# Changing an antibody Fv against a Saccharopolyspora glutaredoxin family protein

## The starting design

The starting design is an antibody Fv set mainly against the strand and loop from residue 68 to 75 of a glutaredoxin family protein from an unclassified Saccharopolyspora.

Target: MSEQPGSGHAVTVLVREQCHLCDEAVAAVREICSELGARCTTEDVDADAEQRAEYGDRVPVILVDGAEHGFWKVEPARLRAALQR

Starting design: VH: DVQLQESGPSLVKPSQTLSLTCSVTGDIVGDSVWSWIRKFPGNRLEYMGYVNFAGSTGYNPSLKSRISITRDTSKNQYYLDLNSVTTEDTATYYCANGNLDYWGQGTLVTVSA VL: DIVLTQSPATLSVTPGNSVSLSCRASQSLRDFLHWYQQKSHESPRLLIKFASVLDSGIPSRFSGSGSGTDFTLSINSVETEDFGMYFCQQSKTSLFTFGGGTKLEIK

Computed backbone of the complex, before any changes:
């Protein structure tokens, strides 16, 4: 396993249960984060009423360092570039 | 590899419901987000709305009282219903995936008495 | 409602010359702006995503720039197959909007 220090970036994927599109996004994000030493977490939008209202129709939502990066589709090259700044 | 194809009538009378089908291959309708877009005479594009993997929808506010986007995951299809059409609804209608990477060929629907 | 204003409405160009097309947004989009080409009797084709990322298979003579509210699509050395309509589209929200389009035509 790589012992590279973390990139200093964190990626959060906002998800929902029983969401195949979310599962695909999480898998793609985890792979990229593992390559680049970034932290990857998931959060369930239905666990918080404000998150559900803001993001529920748009899951999976990808946040990089708390800022919205994209939704529905992961763009691998674009995410890698964001994590390599 | 995702392919989308619109089907439905090419002529609809005013006050009727315009109903279109999008048939999808290369992806599973129940697992993703799907969109409808139309192009008016004069080359103006209008995003109409989407249906997501849970069956939830988002609609363009200008259409919200008239539009319905639904799906049948067993047929791998999703649908557009636009109620109470007028001649102003004459347009080429496109289905597309959620982020608009893949588009159908489009179908012209004319609303005329 | 996020309004996208494209200019000019029509741009006449001799093949071999370069052009730039403008899209201005009513509010900041950051880089959530995409460009499409549509030729007669064809569906829209994605050219540029996220302001500056060339979509797969798109010729390198196309490029995009800008962020926030002002965006530009550039075509270096226009070819005859490039004539048609060009639209910008925002994805800052899930209810997308399009610009009014620029028609690129032969001079």
């Amino acid at each position: 396993m790589s012992e590279q220090p973390g990139s200093g970036h964190a990626v959060t994927v906002l998800v929902r249960e029983q969401c195949h599109l979310c599962d695909e996004a999480v898998a793609a994000v985890r792979e990229i984060c593992s390559e680049l030493g970034a932290r990857c977490t998931t959060e369930d939008v239905d666990a918080d009423a404000e998150q559900r209202a803001e993001y529920g129709d748009r899951v999976p939502v990808i946040l990089v360092d708390g800022a919205e990066h994209g939704f529905w589709k992961v763009e691998p090259a674009r995410l890698r570039a964001a994590l390599q700044r | 590899d995702v392919q989308l194809q619109e089907s439905g009538p090419s002529l609809v009378k005013p006050s009727q419901t315009l109903s279109l089908t999008c048939s999808v291959t290369g992806d599973i309708v129940g697992d993703s987000v799907w969109s409808w877009i139309r192009k008016f005479p004069g080359n103006r594009l209008e995003y109409m709305g989407y249906v997501n993997f849970a069956g939830s929808t988002g609609y363009n506010p200008s259409l919200k009282s008239r539009i319905s986007i639904t799906r049948d995951t067993s047929k791998n299809q999703y649908y557009l219903d636009l109620n109470s059409v007028t001649t102003e609804d004459t347009a080429t209608y496109y289905c597309a995936n959620g982020n608009l990477d893949y588009w159908g060929q489009g179908t012209l629907v004319t609303v005329s008495a | 409602d996020i309004v996208l204003t494209q200019s000019p409405a029509t741009l006449s160009v001799t093949p071999g010359n370069s052009v730039s097309l403008s899209c201005r947004a009513s509010q900041s989009l950051r880089d959530f702006l995409h460009w499409y080409q549509q030729k007669s009797h064809e569906s829209p084709r994605l050219l540029i995503k996220f302001a500056s990322v060339l979509d797969s298979g798109i010729p390198s003579r196309f490029s995009g720039s800008g962020s926030g509210t002002d965006f530009t699509l550039s075509i270096n050395s226009v070819e005859t197959e490039d004539f048609g309509m060009y639209f910008c589209q925002q994805s800052k929200t899930s209810l997308f909007t399009f610009g009014g389009g620029t028609k690129l035509e032969i001079k």

All structures and outcomes here are computed, not measured. Numbering is sequential along each chain. Binder residues carry VH or VL, and the others are the target's.

VH Val33, VH Tyr50, VH Asn99 and VL Ser94 gather around Trp72. VH Phe53 rests on Cys19 and Val59, and VH Asp31 hydrogen-bonds to His20. Salt bridges join VH Asp101 to Lys73, VL Asp31 to Arg78 and VL Lys49 to Glu75.

Each variant is made from, and compared with, the best design so far, called the parent.

## VH N99Q

Q: Is VH N99Q predicted to bind more strongly than the parent?

A: No, about equally. The longer amide in CDR-H3 keeps the Trp72 contact and adds a hydrogen bond to the Phe71 backbone, without evident benefit.

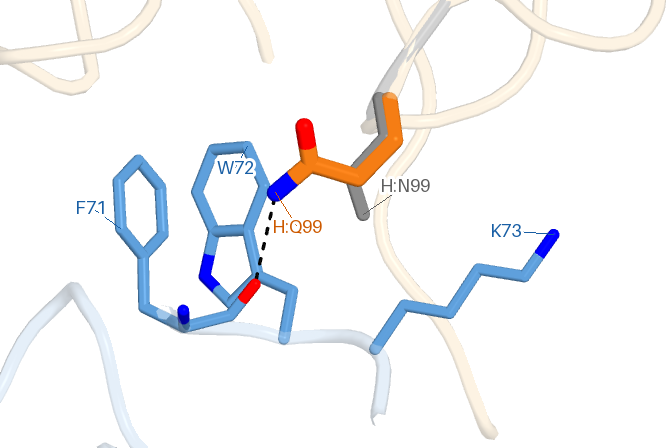
VH N99Q near Phe71, Trp72 and Lys73, with the old side chain gray, the new one orange and target residues blue. In every panel, a dashed line is a polar contact in that particular model; the text goes by what most predictions agree on, which may be fewer bonds.

## VL F32L

Q: Does VL F32L improve modelled binding?

A: No, it worsens it. In CDR-L1, VL Phe32 lies against Glu68 and His69, whereas leucine only grazes His69 and Arg78. The broad ring probably covers this strand better.

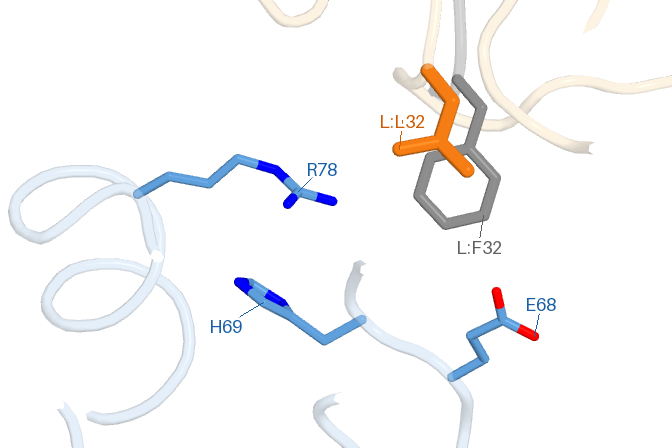
VL F32L near Glu68, His69 and Arg78.

## VH V33L and VH N99Y

Q: For predicted binding, is VH V33L with VH N99Y an upgrade or a downgrade?

A: A large downgrade, with no reliable placement on the target. Both original residues touch Trp72, from CDR-H1 and CDR-H3. Larger side chains may crowd it, though either change could be responsible.

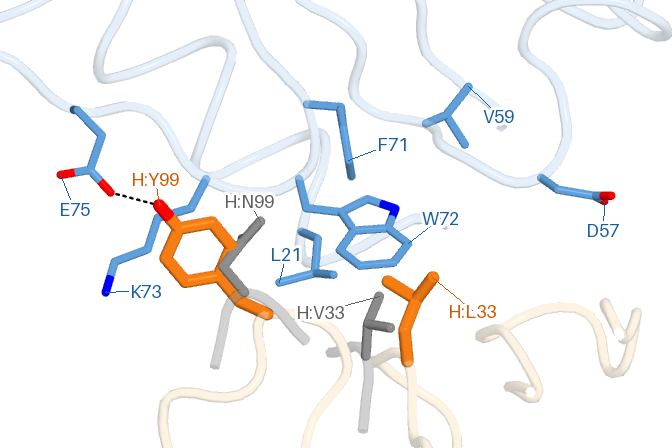
VH V33L and VH N99Y near Phe71, Trp72 and Lys73.

## VL S94P

Q: Is VL S94P expected to be a stronger binder?

A: No, equivalent. Proline in CDR-L3 meets Arg58, Phe71 and Trp72 just as serine does, so the hydroxyl seems dispensable.

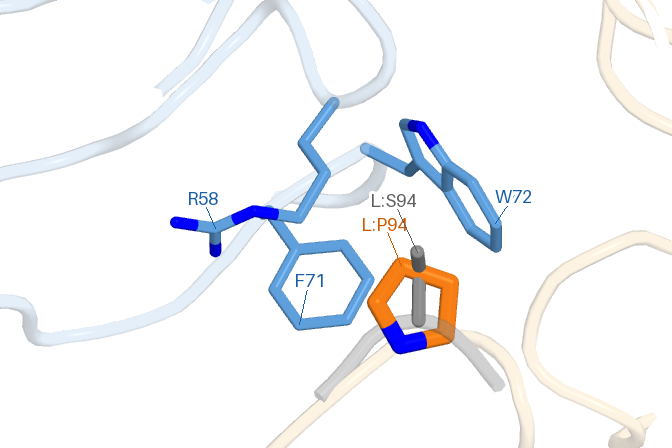
VL S94P near Arg58, Phe71 and Trp72.

## VH F53K

Q: Does VH F53K help the Fv stick in the prediction?

A: No, it does far worse, and the binding arrangement becomes uncertain. VH Phe53 in CDR-H2 covers Cys19 and Val59, a nonpolar patch that probably suits a charged lysine poorly.

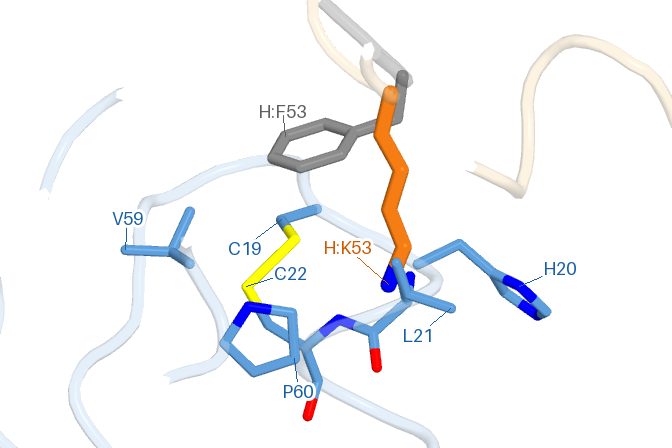
VH F53K, overlaid on the parent's pose, near Cys19, Leu21 and Val59.

## VH S32D and VL S94T

Q: Is VH S32D with VL S94T a predicted upgrade or downgrade?

A: An upgrade, and this variant becomes the parent. VH Asp32 in CDR-H1 brushes Leu21 as serine did, VL Thr94 keeps Arg58, Phe71 and Trp72, and VL Phe32 gains contact with Phe71. The fit may be snugger, but neither change can be credited alone.

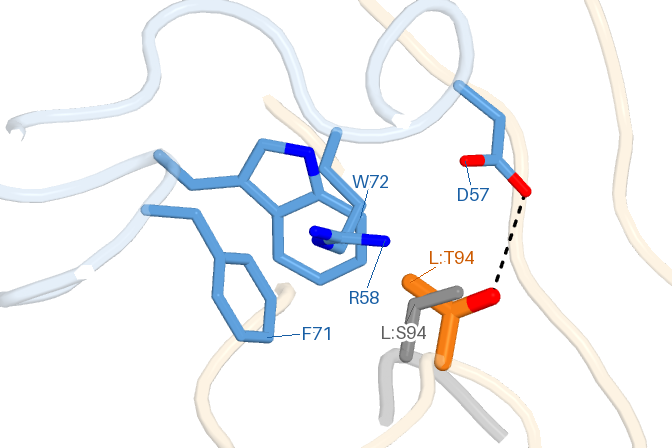
VL S94T near Asp57, Arg58, Phe71 and Trp72.

## VH V33W and VL R30K

Q: Is VH V33W with VL R30K computed to bind more strongly?

A: No, much more weakly, with no dependable pose. Tryptophan may be too bulky where valine meets Trp72. In CDR-L1, lysine keeps the charge of VL Arg30 but might miss its hydrogen bond to the Glu68 backbone.

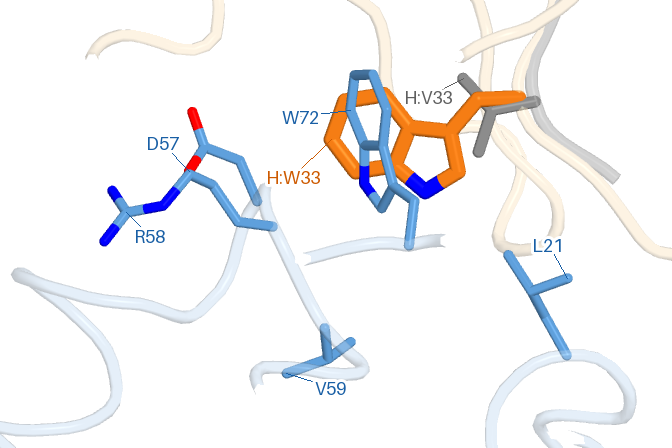
VH V33W, overlaid on the parent's pose, near Val59 and Trp72.

## VH D32W

Q: Does VH D32W improve predicted binding?

A: No, it makes it worse. Tryptophan presses on Leu21, which aspartate only skims, but VL Phe32 loses Phe71. The big ring may shift the Fv at a cost elsewhere.

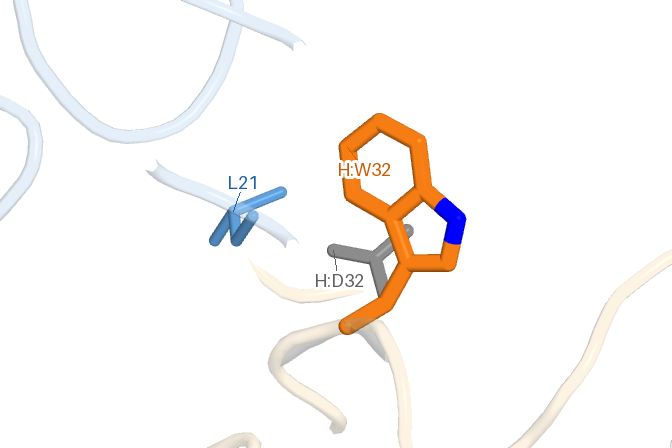
VH D32W beside Leu21.

## VL D31Q and VL F50K

Q: In the model, is VL D31Q with VL F50K an upgrade or a downgrade?

A: A steep downgrade, leaving the pose unresolved. VL Asp31 in CDR-L1 pairs with Arg78, and VL Phe50 in CDR-L2 lies on Glu75 and Arg78. Removing a negative charge and adding a positive one probably disfavors that arginine.

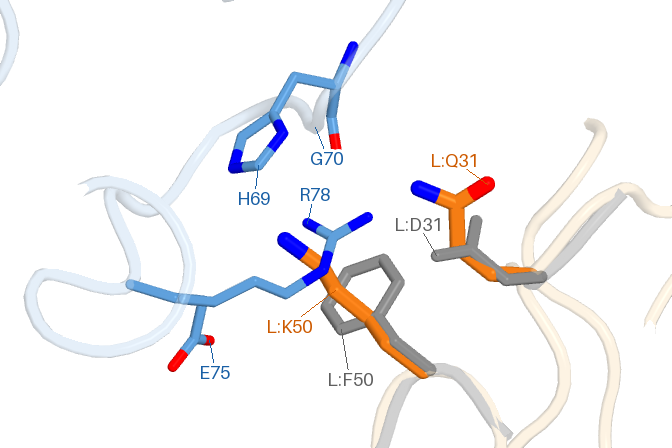
VL D31Q and VL F50K, overlaid on the parent's pose, near Glu75 and Arg78.

## VL R30Y and VL F50Q

Q: Is VL R30Y with VL F50Q a stronger predicted binder?

A: No, far weaker. VL Tyr30 gives up the Glu68 backbone bond and finds no lasting partner. VL Gln50 keeps Arg78 but loses Glu75, perhaps for want of a broad ring. The two effects cannot be separated.

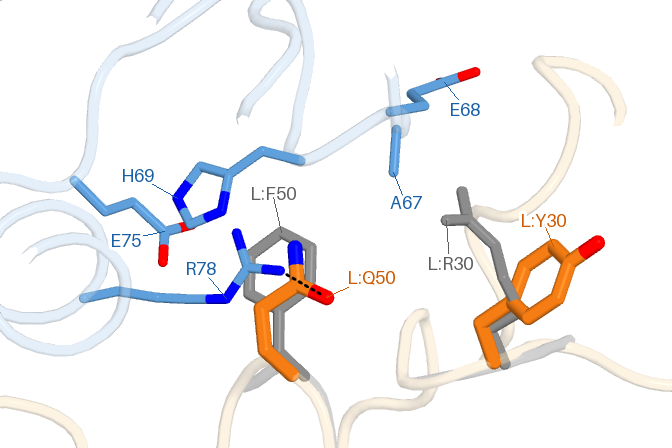
VL R30Y and VL F50Q near Glu68, Glu75 and Arg78.

## VL F50Q and VL T94F

Q: Does VL F50Q with VL T94F tighten modelled binding?

A: No, it weakens it greatly, and no trustworthy pose emerges. The ring against Glu75 and Arg78 is gone again, while a new one may overfill threonine's place by Arg58, Phe71 and Trp72.

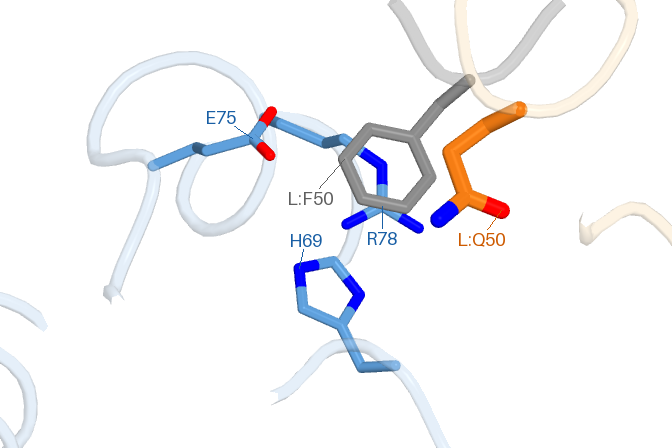
VL F50Q near His69, Glu75 and Arg78.

## VH Y50V and VL S91L

Q: Is VH Y50V with VL S91L an expected upgrade or downgrade?

A: A major downgrade, without a settled placement. Valine removes the CDR-H2 ring that meets Trp72, and leucine replaces a small polar CDR-L3 residue against Phe71. Either could disturb the fit around these aromatics.

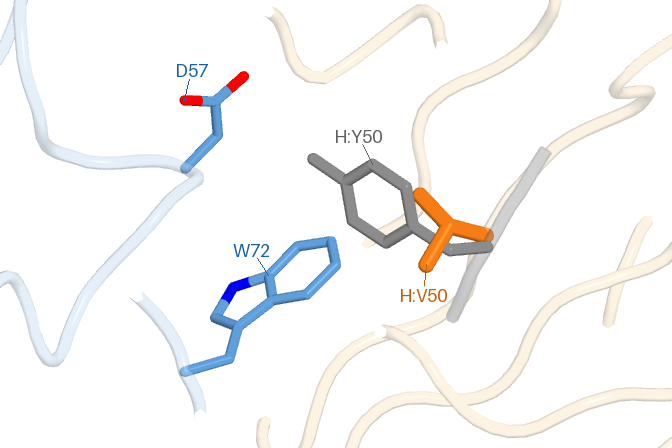
VH Y50V, overlaid on the parent's pose, near Asp57 and Trp72.

## VL S91F

Q: Is VL S91F predicted to outbind the parent?

A: No, it is weaker. Phenylalanine touches Phe71 just as serine does, so the contacts do not explain the drop.

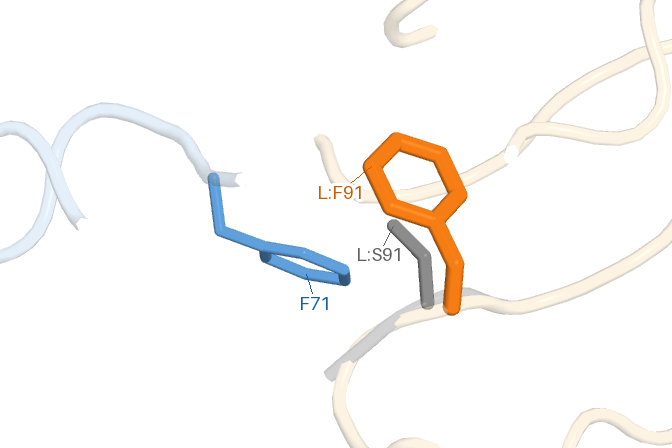
VL S91F beside Phe71.

## VL R30L and VL S91R

Q: Does VL R30L with VL S91R improve computed binding?

A: No, it stays roughly level. VL Leu30 loses the Glu68 backbone bond, while VL Arg91 makes one to the Phe71 backbone, possibly compensating. Elsewhere, VH Phe53 trades Leu21 for Arg16, VH Asn99 trades Trp72 for Lys73, and VL Phe32 leaves Phe71.

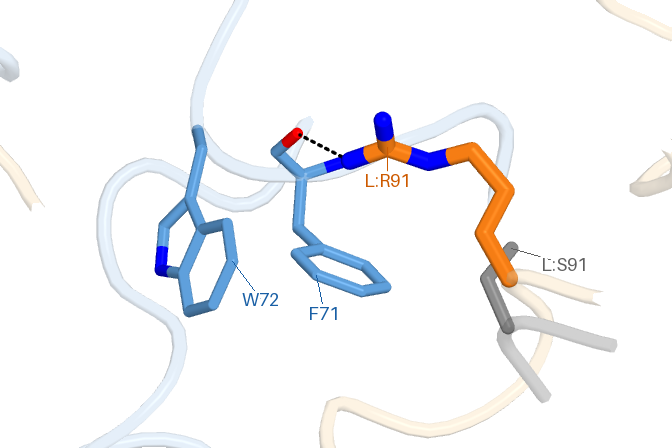
VL S91R near Phe71 and Trp72.

## VL D31E

Q: For predicted binding, is VL D31E an upgrade or a downgrade?

A: Neither; a sideways move. Glutamate keeps the Arg78 salt bridge, suggesting that either acid's length will serve. VH Asp31 gains a hydrogen bond to His20, while VL Phe32 loses Phe71.

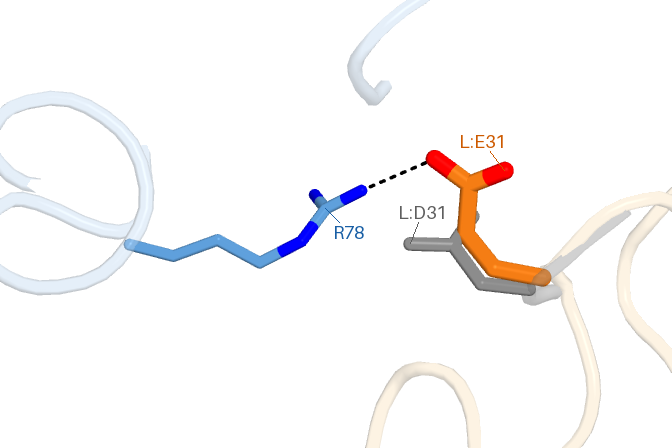
VL D31E beside Arg78.

## VH G58Y

Q: Is VH G58Y expected to bind more strongly?

A: Yes, and it becomes the parent. Neither glycine nor tyrosine at this CDR-H2 position holds a steady contact with the target. However, the backbones of VL Ser91 and VL Lys92 gain hydrogen bonds to Arg58, as VL Thr94 leaves Arg58 and Trp72. The benefit is probably indirect, through a resettling of CDR-L3.

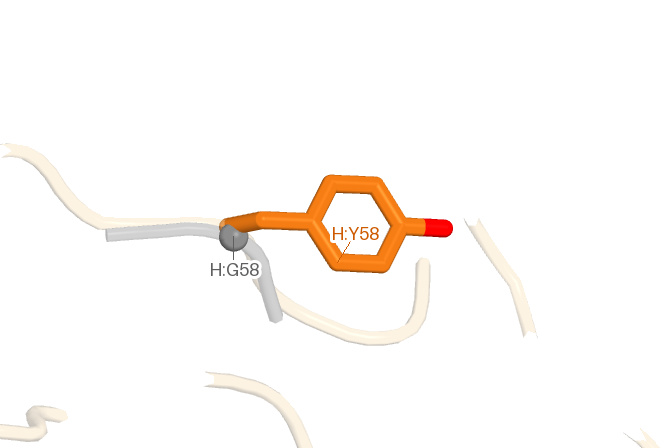
VH G58Y, with no target residue close enough to be drawn.

## VH G98Y

Q: Does VH G98Y improve binding in the model?

A: No, it is far worse, and the Fv cannot be placed with confidence. This CDR-H3 glycine just reaches Trp72. A ring may not fit there, or the loop may need glycine's flexibility.

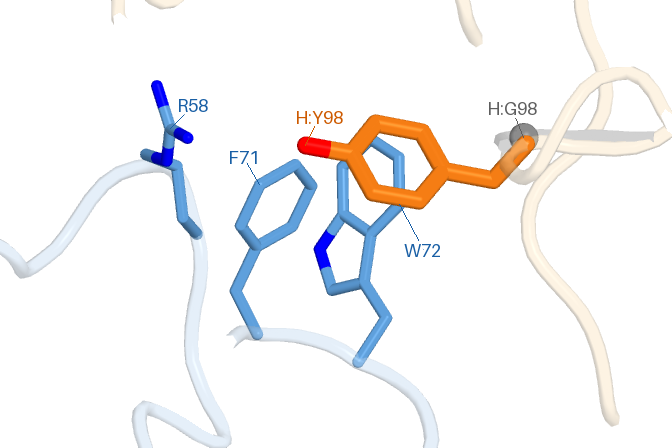
VH G98Y, overlaid on the parent's pose, near Arg58, Phe71 and Trp72.

## The resulting design

The best design carries VH S32D, VH G58Y and VL S94T. It is predicted to bind better than the start, with a confidently modelled interface.

Final design: VH: DVQLQESGPSLVKPSQTLSLTCSVTGDIVGDDVWSWIRKFPGNRLEYMGYVNFAGSTYYNPSLKSRISITRDTSKNQYYLDLNSVTTEDTATYYCANGNLDYWGQGTLVTVSA VL: DIVLTQSPATLSVTPGNSVSLSCRASQSLRDFLHWYQQKSHESPRLLIKFASVLDSGIPSRFSGSGSGTDFTLSINSVETEDFGMYFCQQSKTTLFTFGGGTKLEIK

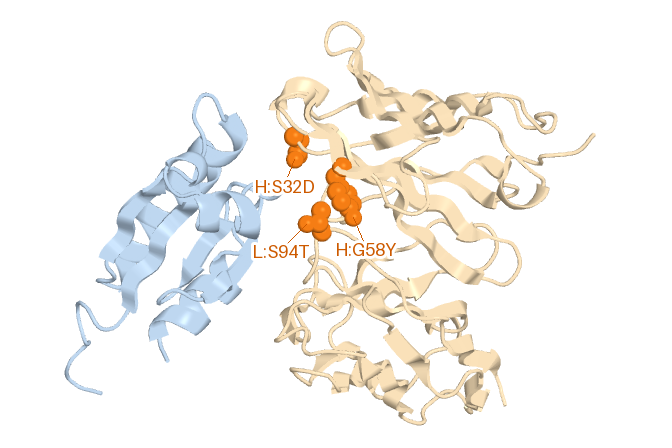
The final complex, with the target pale blue, the binder pale orange and side chains that differ from the start as orange spheres.

## What the predictions favor

The interface centers on Phe71 and Trp72. In the final design, VH Val33, VH Tyr50, VH Asn99 and VL Phe96 surround Trp72, while VL Phe32, VL Ser91 and VL Phe96 meet Phe71. The predictions favor keeping these rings and their compact neighbors, including glycine at VH 98 and a small residue at VL 94.

On one flank, they favor phenylalanine at VH 53, finally against Cys19 and Leu21. On the other, they favor an acid at VL 31 for Arg78 and phenylalanine at VL 50 across Glu75 and Arg78, although VL 50 is only ever changed in pairs. The final model also pairs VH Asp32 with Lys73 and VL Lys49 with Glu75, and benefits from tyrosine at VH 58, apparently by letting the CDR-L3 backbone bond to Arg58.

They weigh against lysine on the nonpolar patch, leucine at VL 32, and bulky rings at VH 32, VH 98 or VL 91. Enlarging VH 33 also fares badly, though always alongside another change.